How can an antibody grip a surface where aromatic and aliphatic side chains lie among exposed backbone groups and a few charges? This site on a MoaD/ThiS family protein from Alphaproteobacteria poses the problem of covering nonpolar surface without stranding polar groups away from water.

Target sequence: MVEVTLWGSLAALAGGKSKVEIEAKDIRELFRKLAEQYPGLEPLIEKGIAVAIDGTIYRDTWSKELPQGAEIFLLPRLAGG

Starting antibody Fv: VH: QVQLQESGPGLVKPSETLSLTCTVSGFSVSSYYLHWVRQAPGKGLEWLGVILSNNLALYNTPFTSRLTISVDTSKNQFSLKLSSVTAADTAVYYCARYDGGPIDHWGQGTLVTVSS VL: EIVLTQSPDFQSVTPKEKVTITCRASQSISIFLHWYQQKPDQSPKLLIKHASELMSGIPSRFSGSGSGTDFTLTINSLEAEDAATYYCQQNYGSEFTFGQGTKLEIK

Predicted starting complex, target first:
């Protein structure tokens, strides 16, 4: 079970919750379960949501594991940099 | 009751680092997202960045290499450092509070002039 | 980057007239658009959040509308104290942006 914080518009698309708890071992499973629970997130996931894990931003590494107790943020549409 | 106050040197030399502190009262820095916004004289508002946690800040893309925003929860303060400044960095700098909706409270702003 | 373009940049207005300011986003931002008023030598003040929600303490002559890419701030009967610069701002994306501003002056 991990807690993810939804930044920007993502919270509104998750039923107004800025924090969501999900059972997921990696980013791929997290996105799959988020799209199942909150279908409005699916288009943004397809366009690219960045995942910050303990301050490190992952953009395209869906196999990255989600450590228990990690600080996790979902960030819409990050530019390079 | 809610107050934000910017402080720091009003004059900074080119190529040096601009350093500002925001001291807040009426709320804890750990309970809100805190932003820096600036406004060059006669110009519009420019978002600089936000501190999300001790380990994570988001910056406006042009500032990514020069800007550091940090928080000191024990002092109920957060800060901005902007390196390698030029005259283009002359502006009024605001700290501001964000609760997940819009930015709802602003400091009074402090003018920083970059000049030899 | 989500660009917000305001119109007009500047308008000289007569008291009691209806004033309309627009903000256009470079992509859909749903309702994640907010309006601020800034008087000379003052900090910005939040007027309207989420396109149309008037903040407490703001006169009812102010209203907002729109969604997607096109947004409007309306002042139904302008008062002299409304002379200010108005900014739209979005928080749809990870990086926030402001429109360039619309300055209203009294004739």

All structures and outcomes here are computed rather than measured. Numbering is sequential along each chain. Antibody residues are marked heavy or light, and unmarked residues belong to the target.

## Candidate 1

Heavy L56 rests against A52, G55, I57 and F73, and light F32 against S9 and A12. Is heavy L56Y/light F32S predicted to harm or help the starting complex?

Result: Very harmful, so the start is kept. No reliable pose emerges. Tyrosine may crowd the target's strands, or serine may leave its helix uncovered.

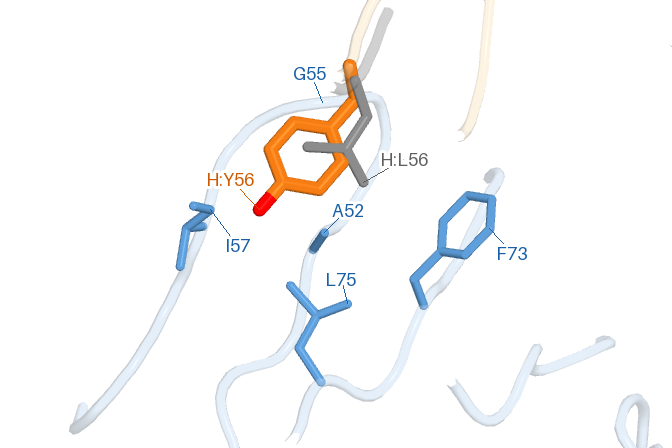
Heavy L56Y near A52, G55, I57 and F73, with the old side chain gray, the new orange and target residues blue. Only one of the repeated predictions is pictured each time, with dashes for its possible hydrogen bonds; the text counts only contacts that most of the models share.

## Candidate 2

Heavy Y98 touches W7. Light S94 hydrogen-bonds to W7 and the P76 backbone, and contacts L78. How is heavy Y98I/light S94M predicted to bind compared with the start?

Result: More weakly, and it is dropped. The pose is uncertain, but losing either an aromatic contact or a small hydrogen-bonding side chain could be responsible.

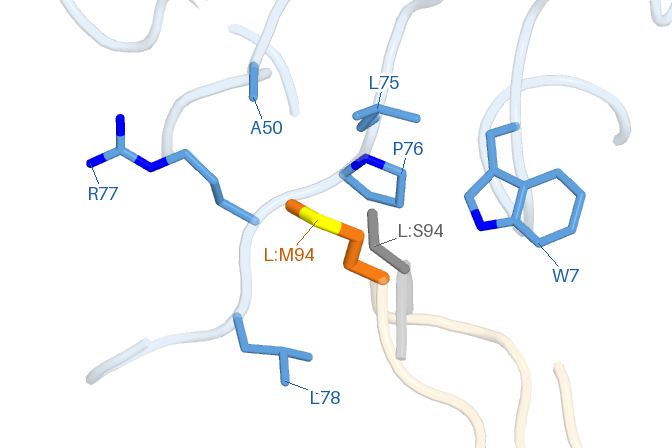
Light S94M near W7, P76 and L78.

## Candidate 3

Heavy P102 has no steady target contact, and light E95 grazes A79. With heavy P102V/light E95Y, would the modelled complex be more or less stable?

Result: More stable, making this the best design so far. Light Y95 lies against L78, light F32 reaches L13, and light S94 adds a backbone hydrogen bond with P76. Extra nonpolar contact may help, though heavy V102, still without steady contact, could act through loop shape.

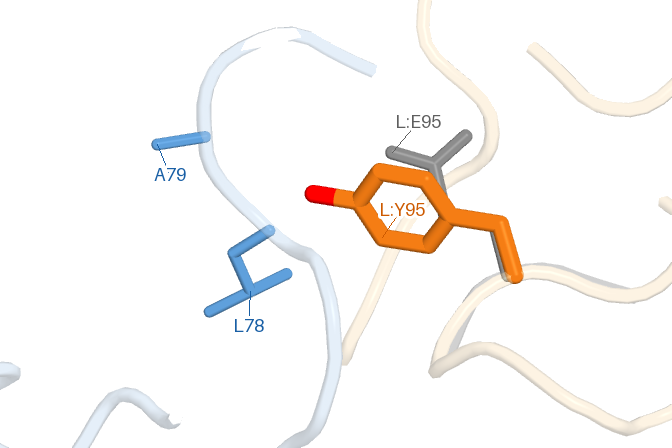
Light E95Y near L78 and A79.

## Candidate 4

Heavy L52 contacts W7 and F73, and heavy Y98 also meets W7. Is heavy L52S/heavy Y98M expected to be harmful or helpful?

Result: Very harmful, and it is discarded. There is no dependable pose, but both mutations plausibly erode the enclosure around W7.

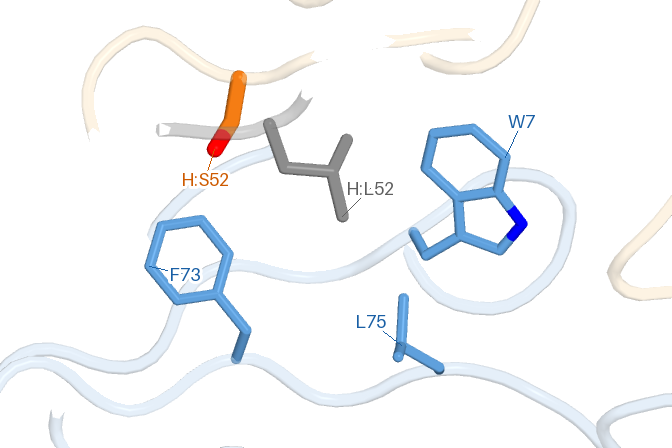
Heavy L52S near W7, F73 and L75.

## Candidate 5

Light S30 lacks steady contact, while light G93 brushes G8, P76 and R77. How does predicted binding of light S30D/G93L compare with the best design so far?

Result: It is tighter, and both mutations carry forward. Light L93 settles against P76 and R77, while light D30 just reaches L13. Leucine probably fills space that glycine leaves open, although neither mutation is tested alone.

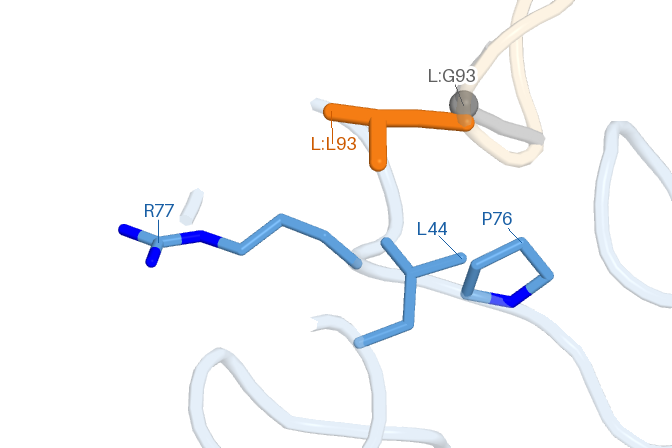
Light G93L near L44, P76 and R77.

## Candidate 6

Light Y92 contacts S9 and L44, its backbone hydrogen-bonding to S9. Light S94 bonds to W7 and P76 and touches L78. Would light Y92R/S94G raise or lower predicted stability?

Result: Lower it greatly, so candidate 5 stands. No trustworthy pose is found. Losing the ring and the serine hydroxyl may unsettle this loop, light CDR3.

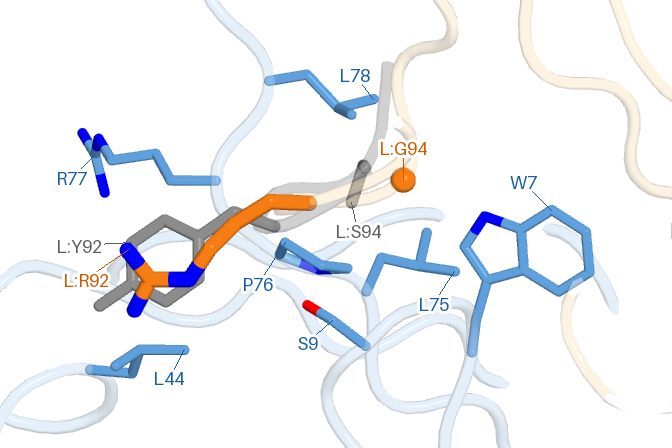
Light Y92R/S94G near W7, S9, L44 and P76.

## Candidate 7

Heavy N54 has no steady contact, and light N91 shares a backbone hydrogen bond with S9. Does heavy N54K/light N91T harm or help the modelled complex?

Result: It helps, becoming the best design so far. Heavy K54 finds no steady partner, light T91 only skims S9, and light L93 loses P76. These contacts do not explain the gain.

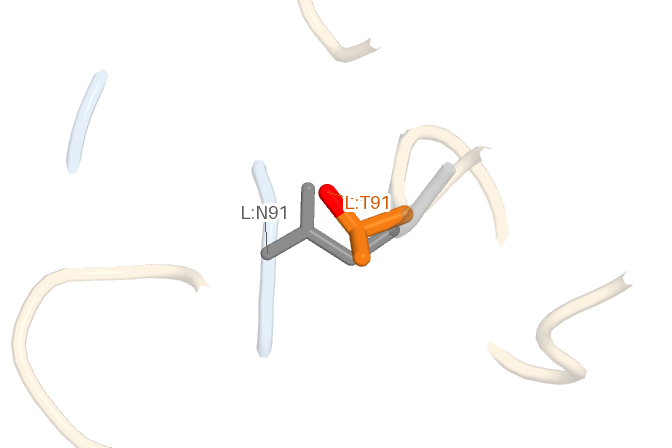
Light N91T, with no target residue near enough to draw.

## Candidate 8

Heavy L58 touches W7 and L75, and light Y95 covers L78 and A79. How is heavy L58I/light Y95E expected to bind relative to candidate 7?

Result: About equally, and it is not adopted. Heavy I58 keeps only L75 and light E95 only L78, suggesting that the two lost contacts matter little here.

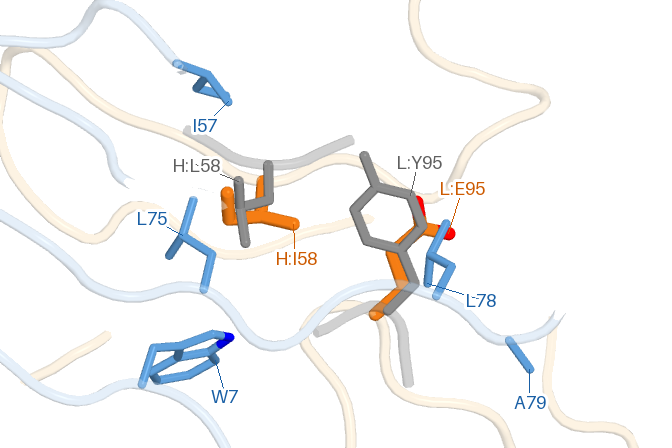
Heavy L58I/light Y95E near W7, L75, L78 and A79.

## Candidate 9

Light Y92 bonds to S9 and leans on L44, while light Y95 meets L78 and A79. Would light Y92N/Y95R make the computed complex more or less stable?

Result: Much less stable, so it is set aside. Light N92 keeps the S9 bond without L44, light R95 keeps only L78, and light F32 loses L13. A new hydrogen bond from light Q27 to R77 apparently cannot repay the lost nonpolar contact.

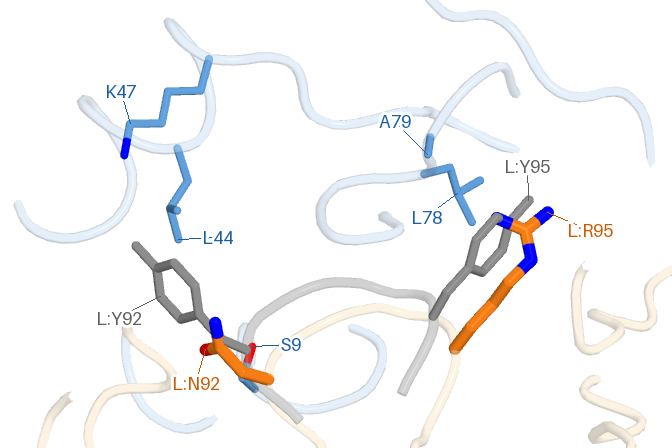
Light Y92N/Y95R near S9, L44, L78 and A79.

## Candidate 10

Light S94 hydrogen-bonds to W7 and P76, and light F96 sits against W7. Is light S94F/F96Y predicted to be harmful or helpful?

Result: Harmful, and candidate 7 stays. Light F94 contacts L75, P76 and R77, but trades serine's bonds for one backbone bond with P76. Light Y96 merely grazes W7 and G8. Heavy H35 and heavy L58 lose W7, and heavy S53 loses F73, so the added bulk may displace the target.

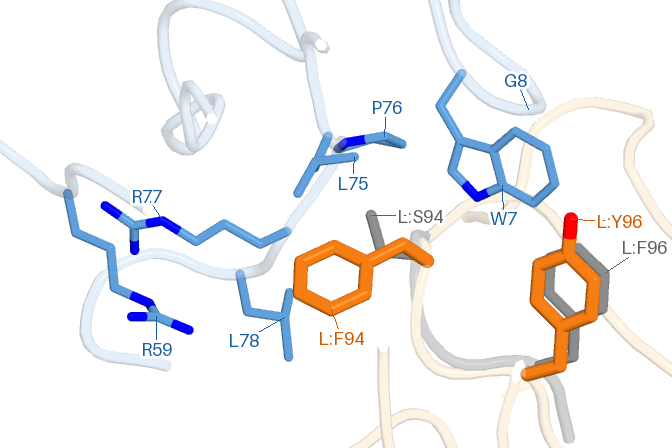
Light S94F/F96Y near W7, G8, L75, P76 and R77.

## Candidate 11

Light S94 bonds to W7 and P76, beside light Y95 on L78 and A79. How is light S94F/Y95V predicted to bind compared with the best design so far?

Result: Far more weakly, and it is dropped. Light F94 touches and backbone-bonds to P76 alone, and light V95 has no steady contact. Light L93 regains P76, while heavy L58 loses W7. Losing serine's hydrogen bonds is again a plausible cost.

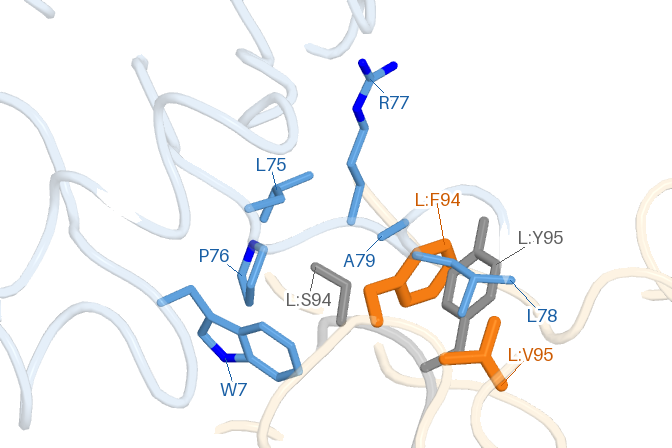
Light S94F/Y95V near W7, P76, L78 and A79.

## Candidate 12

Heavy L58 contacts W7 and L75, while light Y92 engages S9 and L44. With heavy L58D/light Y92D, would the modelled complex gain or lose stability?

Result: It loses a great deal, so neither mutation is kept. The pose is unresolved, but placing carboxylates against nonpolar side chains probably costs them water without supplying partners.

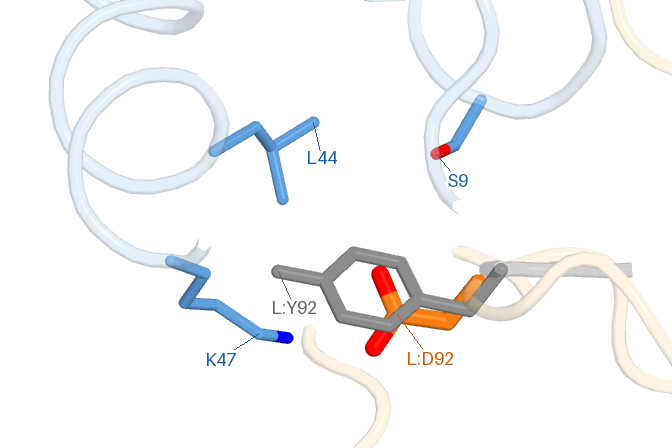
Light Y92D near S9, L44 and K47.

## Candidate 13

Heavy Y33 touches W7 and F73, and heavy L56 touches A52, I57 and F73. Is heavy Y33D/L56I expected to harm or help?

Result: It is very harmful and is discarded. Heavy D33 contacts and hydrogen-bonds to W7 but loses F73, and heavy I56 loses I57. Heavy H35 and heavy Y98 leave W7, and heavy S53 leaves F73. This thinner aromatic packing seems to outweigh new L78 contacts from heavy L58 and light S94, and the latter's backbone bond with R77.

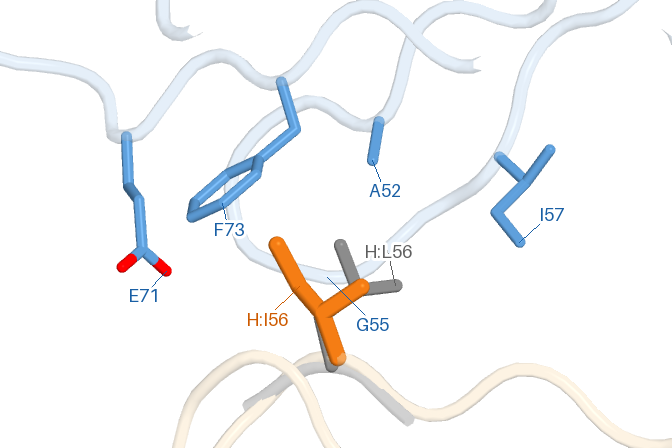
Heavy L56I near A52, I57 and F73.

## Candidate 14

Light L93 lies along R77, and light Y95 along L78 and A79. How does predicted binding of light L93F/Y95S compare with candidate 7?

Result: It is about the same, so candidate 7 stays. Light F93 reaches L44, K47 and R77, while light S95 scarcely meets L78 and A79. Light Q27 bonds to R77, and light S94 adds L75 and L78. Gains and losses may cancel.

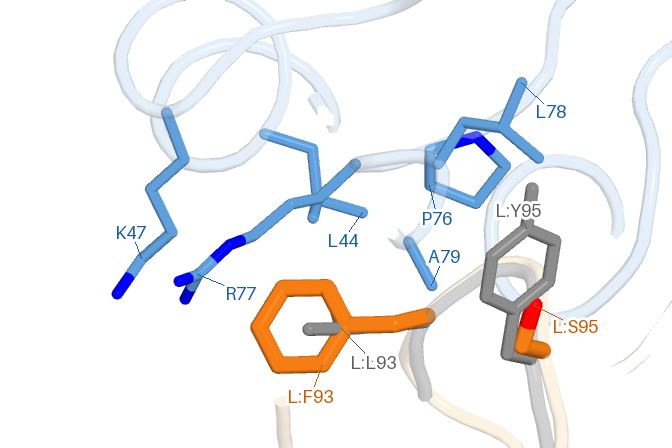
Light L93F/Y95S near L44, K47, R77, L78 and A79.

## Candidate 15

Light Y92 engages S9 and L44, and light Y95 covers L78 and A79. Would light Y92E/Y95W leave the computed complex more or less stable?

Result: Less stable, and it is not kept. Light E92 retains the S9 bond and forms a salt bridge with R77, which light Q27 also bonds, but gives up L44. Light W95 touches only A79, heavy L58 loses W7, and light F32 loses L13. As in candidate 9, polar gains seem not to replace nonpolar packing.

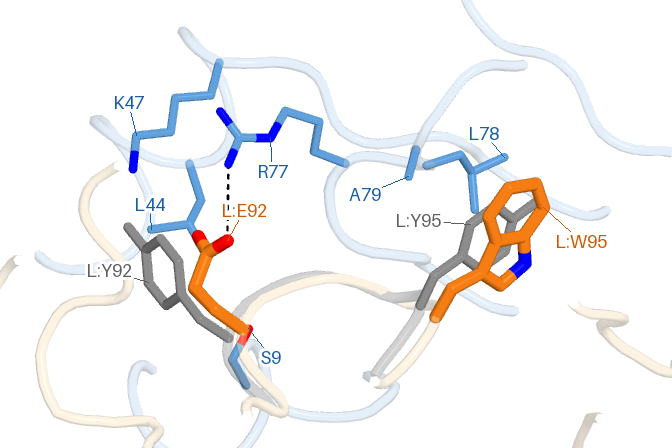
Light Y92E/Y95W near S9, L44, R77, L78 and A79.

## What the predictions favor

Candidate 7 is the overall best, predicted to bind far better than the start. It carries heavy N54K/P102V and light S30D/N91T/G93L/E95Y.

Final sequence: VH: QVQLQESGPGLVKPSETLSLTCTVSGFSVSSYYLHWVRQAPGKGLEWLGVILSKNLALYNTPFTSRLTISVDTSKNQFSLKLSSVTAADTAVYYCARYDGGVIDHWGQGTLVTVSS VL: EIVLTQSPDFQSVTPKEKVTITCRASQSIDIFLHWYQQKPDQSPKLLIKHASELMSGIPSRFSGSGSGTDFTLTINSLEAEDAATYYCQQTYLSYFTFGQGTKLEIK

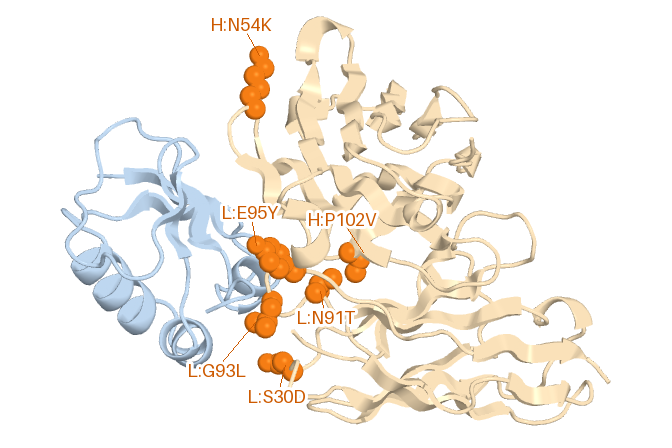
The final complex, with the target pale blue, the binder pale orange and side chains that differ from the start as orange spheres.

The predictions favor a largely aromatic and aliphatic enclosure for W7, built from heavy Y33, H35, V50, L52, L58 and Y98 together with light F96. Beside it, heavy L56 covers A52, I57 and F73, and heavy S53 hydrogen-bonds to E71.

On the light chain, they favor rings at light 32 and 92 against the target's helices, and a small hydrogen-bonding serine at light 94. Leucine or phenylalanine suits light 93. Light 95 appears more permissive, since glutamate and serine each replace tyrosine in a roughly neutral pair.

Because the mutations come in pairs, these preferences are inferences. The predictions argue against putting small polar or charged residues in place of the hydrophobic ones around W7, against bulk or glycine at light 94, and against exchanging the ring at light 92 for a polar or charged side chain, even one that gains a salt bridge.